Scientist: The target is the cellulose biosynthesis protein BcsD from Asaia: MISPDFSLFIHSLATELELQAGAEESDALLFSIGKRVAARLPLPHCHTTASFELECNAILALIGWGRIALEYDPQKNILHLYINDHPQVGALGKPVGTWFASFYAGALTAWFAQTGETVTLRHVTAASGNGLAFAVDARD

The starting binder is a nanobody: QVQLQESGGGLVQPGGSLRLSCAASGDISKFWTTGWYRQSPGKQRELVATIIGKRLAYHVYSVKGRFTISRENAKNAWYLQMNSLKPEDTGVYYCHAMDYYGRESWGQGTQVTVSS

Folding the sequences together gives this model.
Amino acid sequence: MISPDFSLFIHSLATELELQAGAEESDALLFSIGKRVAARLPLPHCHTTASFELECNAILALIGWGRIALEYDPQKNILHLYINDHPQVGALGKPVGTWFASFYAGALTAWFAQTGETVTLRHVTAASGNGLAFAVDARD
Amino acid sequence: QVQLQESGGGLVQPGGSLRLSCAASGDISKFWTTGWYRQSPGKQRELVATIIGKRLAYHVYSVKGRFTISRENAKNAWYLQMNSLKPEDTGVYYCHAMDYYGRESWGQGTQVTVSS
Repeated sequence: MISPDFSLFIHSLATELELQAGAEESDALLFSIGKRVAARLPLPHCHTTASFELECNAILALIGWGRIALEYDPQKNILHLYINDHPQVGALGKPVGTWFASFYAGALTAWFAQTGETVTLRHVTAASGNGLAFAVDARD
Repeated sequence: QVQLQESGGGLVQPGGSLRLSCAASGDISKFWTTGWYRQSPGKQRELVATIIGKRLAYHVYSVKGRFTISRENAKNAWYLQMNSLKPEDTGVYYCHAMDYYGRESWGQGTQVTVSS
């Protein structure tokens, strides 16, 4: 069985979303798509940061969408979330790199909510510039 | 200002268990983290475990699988169940909370001693 190559379609879709809706509305759409995916692929019950990471990574592995790492900095009391091996559209031009950031923010926000945690994922720049990184902020 | 009070410390043999309780004088829903630190003799105070948000637990590697932190929002309290205690767990245990603005609250500390 031969799988379709979606690369050109995905690149073209991303380009049209940015051209027609602009970056803000494209990000909102991707966030909503992420929430919908998380609803279709719910987490089992998670009690710890380690089990959350493990279970999210089990789901992400099933769909081939990279992996996350949670890192708690006790000195600064900050929970960081990193995403590695996320999908990329090759060297076809814009959009490239981290255009899936809002999708991941949506999915992870919804997965956190399934554990009872209402959070905001604040996109931060990764040190290398190639990965996706978030600070996990609590909503008041 | 919310005040924190620990209880449940004591003397226990290696392999034993203790349950620490932290009671807060007010609503703990304003805290981003609620946790436990310990200070061993001659060492700096170090994190043991914390609840991030309402219920998501983080445990440092040295206590993983042996200690379990929990939080009861309705009772304005959080707990540390300590199992399989070792002499290196000896120290003063402090409950700690930090709000969304980075303001910290500390308890007075409770002594935990693990010895033969």

How does it sit on the target?

Colleague: Much of the contact comes from CDR2. Numbering each chain sequentially, without an antibody scheme, binder Thr50, Ile52 and Tyr58 gather around target Tyr72, joined by framework Leu47. The binder's backbone from Lys54 to Ala57 hydrogen-bonds to target Glu117, His47 and Thr49, while CDR1 and CDR3 reach target Asn77, Ala138 and Asp140. All structures and effects on binding here are computed by a prediction model, not measured.

Scientist: The first trial is Ala57Asn, in CDR2. The alanine pairs its backbone with those of target His47 and Thr49 and rests against Thr48. What happens?

Colleague: The variant is expected to be a far weaker binder, and the model cannot place it reliably. Asparagine could in principle make the same backbone bonds, so the contacts don't explain the loss. Alanine stays.

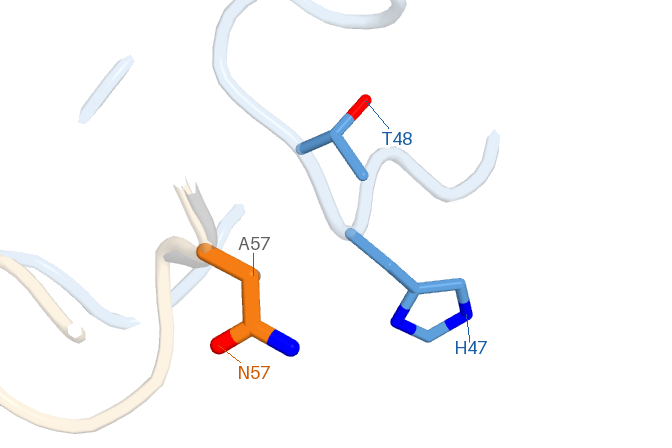
Ala57Asn beside target His47 and Thr48, with the old side chain gray, the new one orange and target residues blue. Only one of the repeated predictions is pictured each time, with dashes for its possible hydrogen bonds; the text follows the consensus of the predictions, so the two can differ.

Scientist: Binder Ile52 lies against target Tyr72 and Leu79. What about Ile52Tyr?

Colleague: A much weaker binder is predicted, so the mutation is dropped. No dependable bound arrangement emerges. The ring is probably too bulky for a hydrophobic spot that accommodates isoleucine.

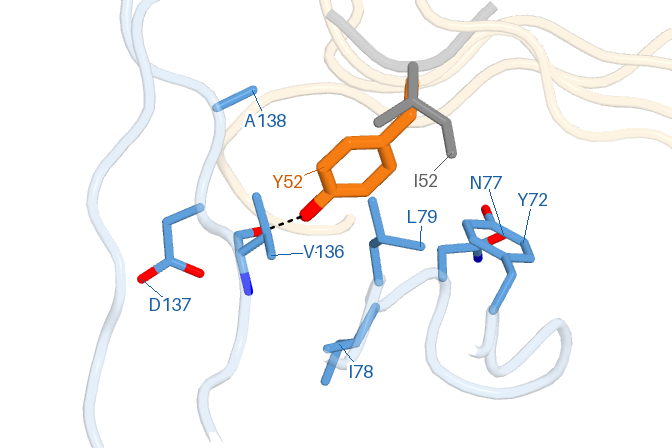
Ile52Tyr among target Tyr72, Asn77, Leu79 and Ala138.

Scientist: And Ile52Lys, at that same contact with target Tyr72 and Leu79?

Colleague: This too is expected to be a far weaker binder, with its placement uncertain. Lysine would likely bury a charge on a nonpolar surface. Together, the two trials suggest a need for a compact hydrophobic side chain, and Ile52 remains.

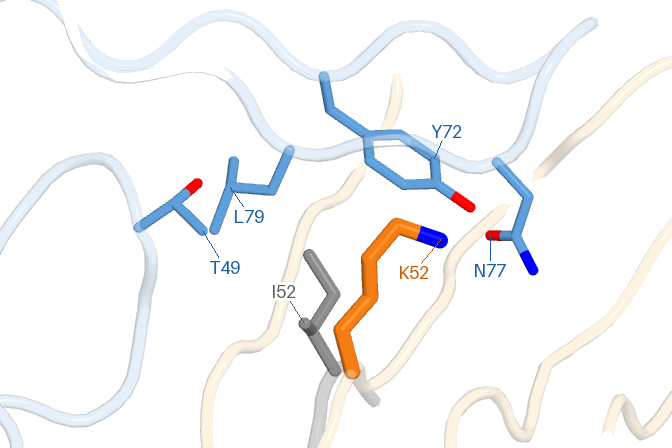
Ile52Lys laid onto the parent's pose, with target Thr49, Tyr72, Asn77 and Leu79.

Scientist: In CDR1, Trp32 leans on target Ala138. How does Trp32Arg fare?

Colleague: It is expected to be a stronger binder and becomes the parent, the design that further mutations build on. Arginine only grazes Ala138, but framework Tyr37 now meets target Pro74 and hydrogen-bonds to its backbone and to Asn77. Binder Thr33 loses its bond to Asn77, and binder Ala57 and Tyr100 leave target Thr48 and Ala138, respectively. The gain may be indirect, with removal of the bulky ring letting the nanobody settle differently.

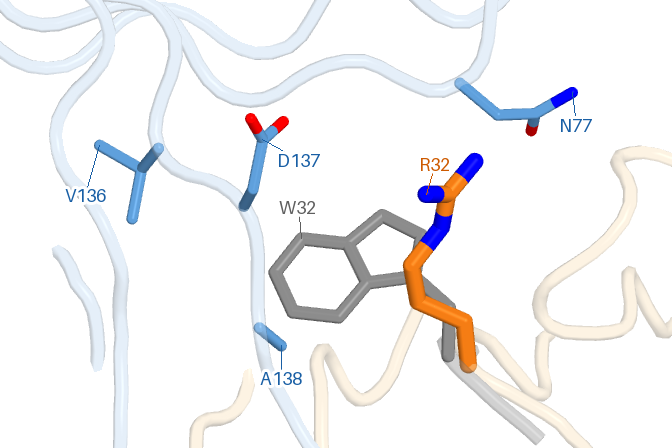
Trp32Arg near target Asn77, Val136, Asp137 and Ala138.

Scientist: Gly102, in CDR3, has no consistent contact with the target. What does Gly102Arg do?

Colleague: Predicted binding is about the same, so the parent stands. The new arginine brushes target Lys76 and Ile78, and binder Arg32 gains a salt bridge to target Asp137. These contacts may be too exposed to water to add much.

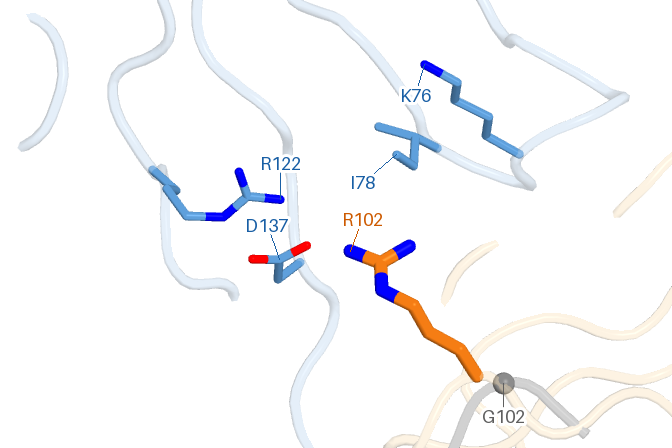
Gly102Arg with target Lys76, Ile78, Arg122 and Asp137.

Scientist: The parent's Tyr100 lies along target Arg139 and Asp140. What comes of Tyr100Phe?

Colleague: Neither a stronger nor a weaker binder is expected, and tyrosine stays. Phenylalanine keeps both contacts, suggesting that the hydroxyl contributes little. Binder Tyr37 also stops resting on target Pro74.

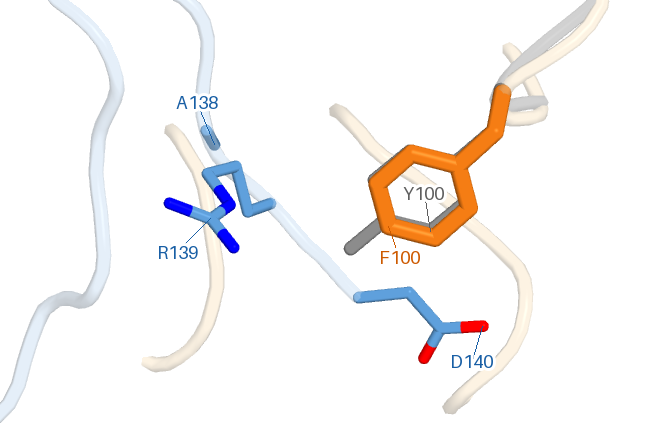
Tyr100Phe beside target Ala138, Arg139 and Asp140.

Scientist: Binder Arg55 hydrogen-bonds through its backbone to target Glu117. How about Arg55Val?

Colleague: It comes out level with the parent in predicted binding and isn't kept. Valine preserves the bond and touches target Gly116 and Glu117, while binder Leu56 gains contact with target His47. The backbone seems to matter more here than the side chain.

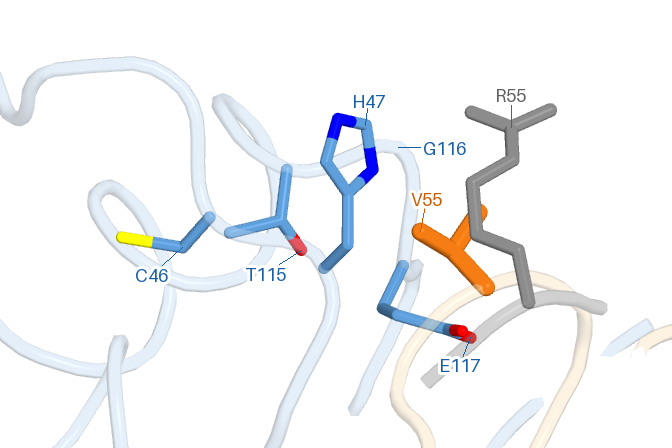
Arg55Val near target His47, Thr115, Gly116 and Glu117.

Scientist: What if Tyr100His changes the ring that meets target Arg139 and Asp140?

Colleague: An equally strong binder is expected, more or less, so the parent is unchanged. Histidine keeps Arg139, loses Asp140 and bonds to the backbone of target Ala138. Binder Arg32 bonds to the backbone of target Lys76, and binder Thr33 meets target Tyr72, while binder Tyr37 no longer rests on target Pro74. The gains and losses may cancel.

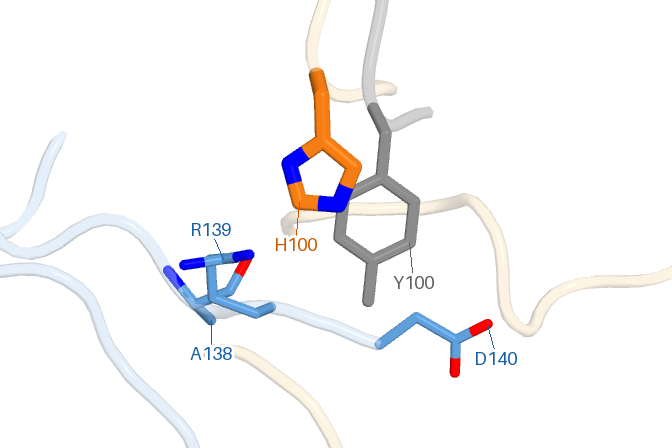
Tyr100His beside target Ala138, Arg139 and Asp140.

Scientist: In CDR2, Tyr58 sits against target Thr49 and Tyr72. What follows from Tyr58His?

Colleague: The prediction is a stronger binder, and the new parent carries both Trp32Arg and Tyr58His. Histidine retains both contacts and adds a hydrogen bond to Thr49. Its smaller ring plausibly puts a nitrogen within reach of the threonine while still lying against Tyr72.

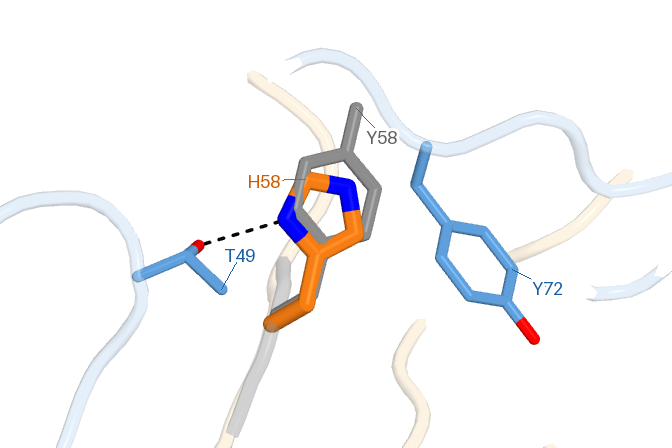
Tyr58His with target Thr49 and Tyr72.

Scientist: In this parent, Arg32 hydrogen-bonds to the backbone of target Asn77. What does Arg32Phe give?

Colleague: It is expected to be a far weaker binder, so arginine stays. Phenylalanine lies against target Asn77, Asp137 and Ala138 but cannot make that bond. Binder Thr33 gains contacts with target Tyr72 and Asn77, and binder Lys54 with target Asp140. However, binder Tyr37 loses its bond to Asn77, and binder Leu56 leaves target Phe112. Like tryptophan, this ring may seat the nanobody less favorably despite the added contacts.

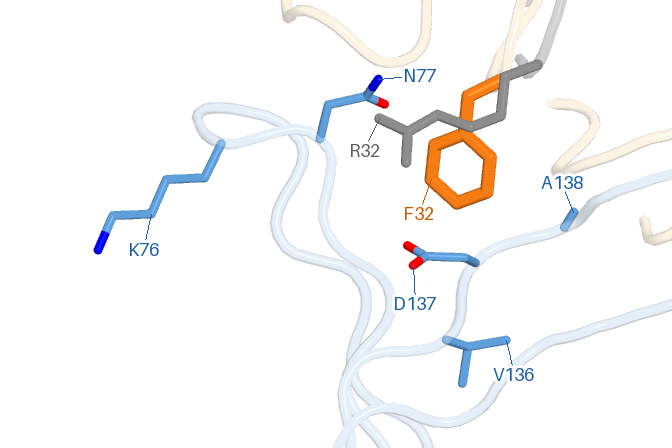
Arg32Phe among target Lys76, Asn77, Asp137 and Ala138.

Scientist: Binder Tyr100 still touches target Arg139 and Asp140. How does Tyr100Phe do with His58 in the parent?

Colleague: Expected binding again hardly moves, and the mutation is left out. Both contacts persist, which supports the idea that the hydroxyl is dispensable.

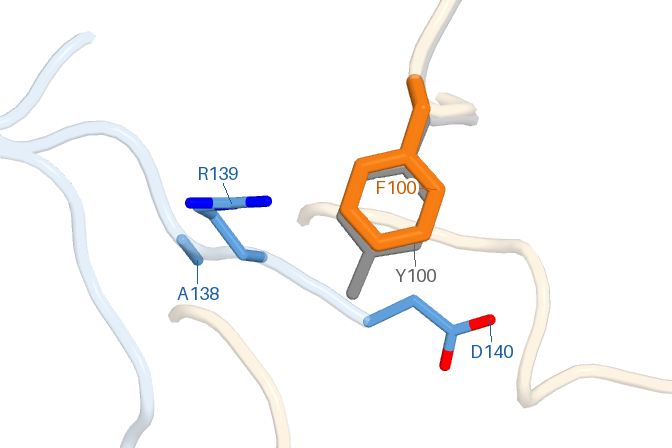
Tyr100Phe with target Ala138, Arg139 and Asp140.

Scientist: And Gly102Arg on this parent, where the glycine still lacks a regular partner?

Colleague: The model rates the two as similar binders, so glycine remains. Arginine now hydrogen-bonds to the backbone of target Lys76, but the cost of ordering a long, flexible side chain may offset that.

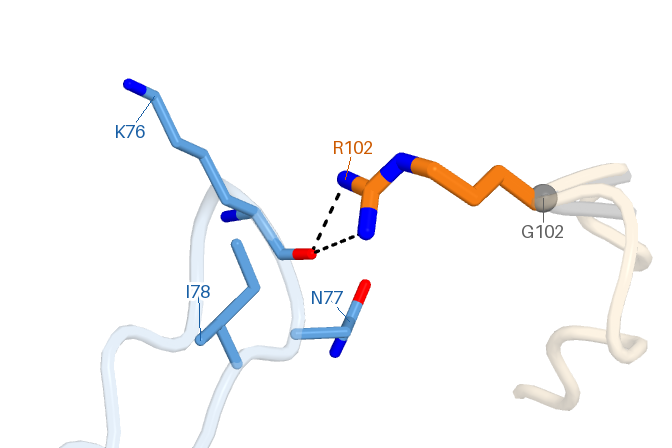
Gly102Arg near target Lys76, Asn77 and Ile78.

Scientist: Binder Leu56 sits among target Thr48, Thr49, Phe112 and Glu117, with a backbone bond to Glu117. What happens with Leu56Tyr?

Colleague: A far weaker binder is expected, and leucine is retained. The model finds no convincing way to dock the variant. Leucine appears to fill a confined pocket that cannot take a longer, rigid ring.

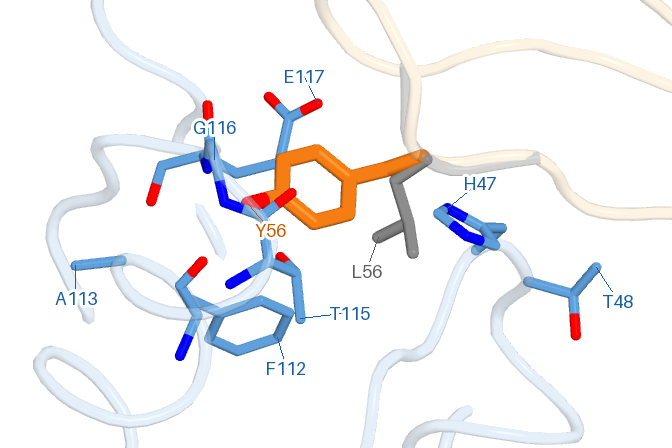
Leu56Tyr laid onto the parent's pose, with target His47, Thr48, Phe112 and Glu117.

Scientist: Arg32Asn replaces the arginine that bonds to target Asn77's backbone. What is the result?

Colleague: This variant is expected to be a weaker binder and is set aside, though the drop is smaller than with phenylalanine. Asparagine only skims target Asn77 and Ala138. Binder Ala57 regains target Thr48, but binder Tyr37 loses its bonds to target Pro74 and Asn77, and binder Leu56 leaves target Phe112. Simply avoiding a ring therefore seems insufficient, and arginine's reach probably matters too.

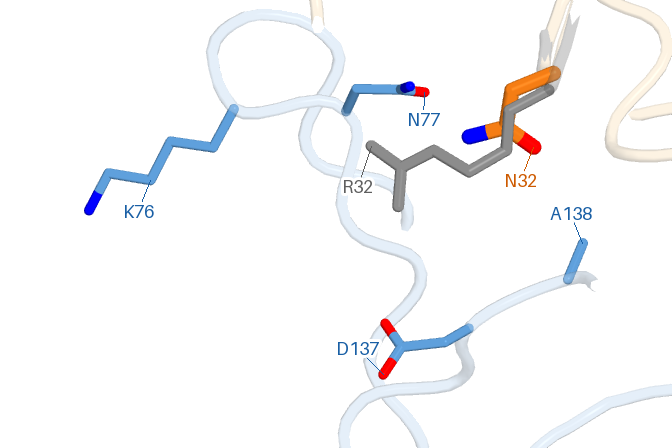
Arg32Asn near target Lys76, Asn77, Asp137 and Ala138.

Scientist: The parent's Ala57 pairs with the backbone of target His47 and Thr49. What about Ala57Gln?

Colleague: No real change in binding is predicted, so alanine stays. Glutamine keeps the pairing and adds contact with target Thr48. Size alone thus seems unlikely to explain the asparagine result, although that trial had a different parent.

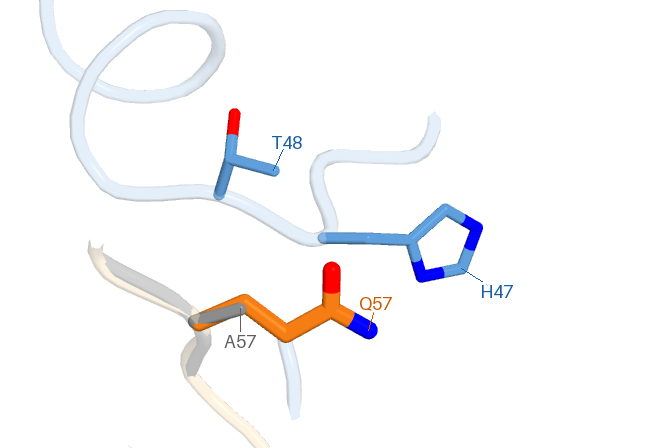
Ala57Gln beside target His47 and Thr48.

Scientist: In CDR3, Met98 rests on target Asn77. How does Met98Glu compare?

Colleague: It is expected to bind about as well as the parent and isn't adopted. Glutamate holds the contact and adds a hydrogen bond to Asn77, which perhaps only repays the cost of stripping water from its charge.

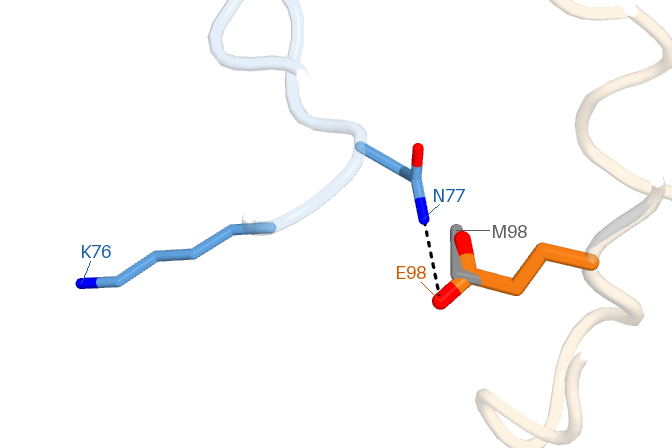
Met98Glu with target Lys76 and Asn77.

Scientist: Ser29, in CDR1, just brushes target Asp140. What does Ser29Lys do?

Colleague: Modelled binding stays much the same, and serine is kept. Lysine also only brushes Asp140, with no salt bridge, probably because it sits at the rim. Binder Leu56 loses contact with target Phe112, so that loss alone is unlikely to explain the results at binder position 32.

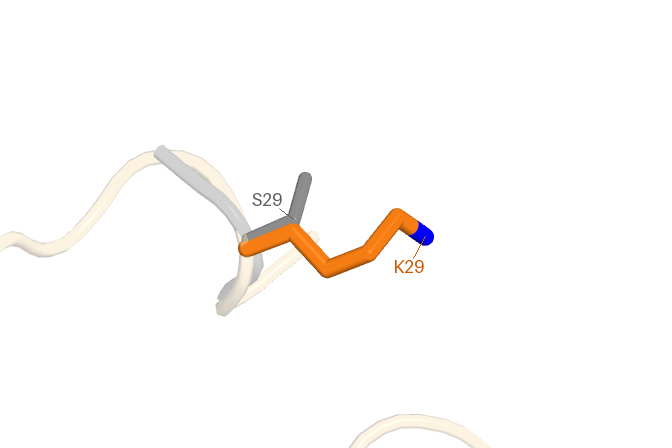
Ser29Lys, with no target residue close enough to be drawn.

Scientist: Which design comes out best overall?

Colleague: The one carrying Trp32Arg and Tyr58His. It is expected to be a far stronger binder than the starting design, and its interface is predicted with confidence. Its sequence is: QVQLQESGGGLVQPGGSLRLSCAASGDISKFRTTGWYRQSPGKQRELVATIIGKRLAHHVYSVKGRFTISRENAKNAWYLQMNSLKPEDTGVYYCHAMDYYGRESWGQGTQVTVSS

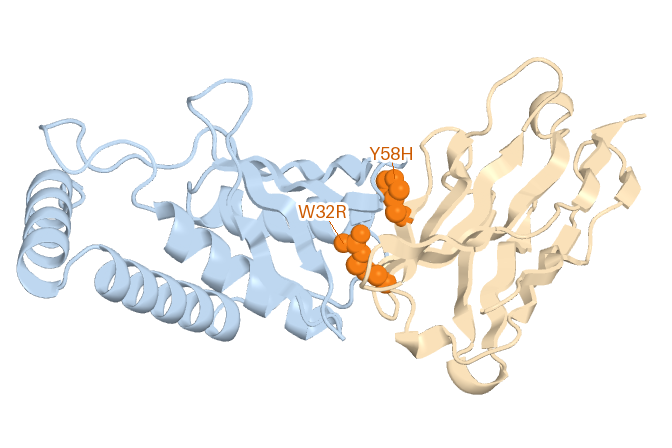
The final complex, with the target pale blue, the binder pale orange, and the side chains of binder Arg32 and His58 as orange spheres.

Scientist: So what does this target want from a binder?

Colleague: The predictions favor a CDR2 whose backbone bonds to target His47, Thr49 and Glu117, supported by aliphatic side chains of moderate size: Ile52 against target Tyr72 and Leu79, and Leu56 in the pocket by target Thr48 and Phe112. At binder position 58, they favor histidine, a small ring that touches target Tyr72 and hydrogen-bonds to Thr49. At binder position 32, they prefer the long, polar arginine, which reaches target Asn77's backbone and goes with hydrogen bonds from framework Tyr37 to target Pro74 and Asn77.

On the binder, they argue against tyrosine at 52 or 56, lysine at 52, asparagine at 57, and aromatic rings or asparagine at 32. Positions 29, 55, 98, 100 and 102 tolerate the mutations tried, as 57 tolerates glutamine, but extra contacts there bring no predicted gain.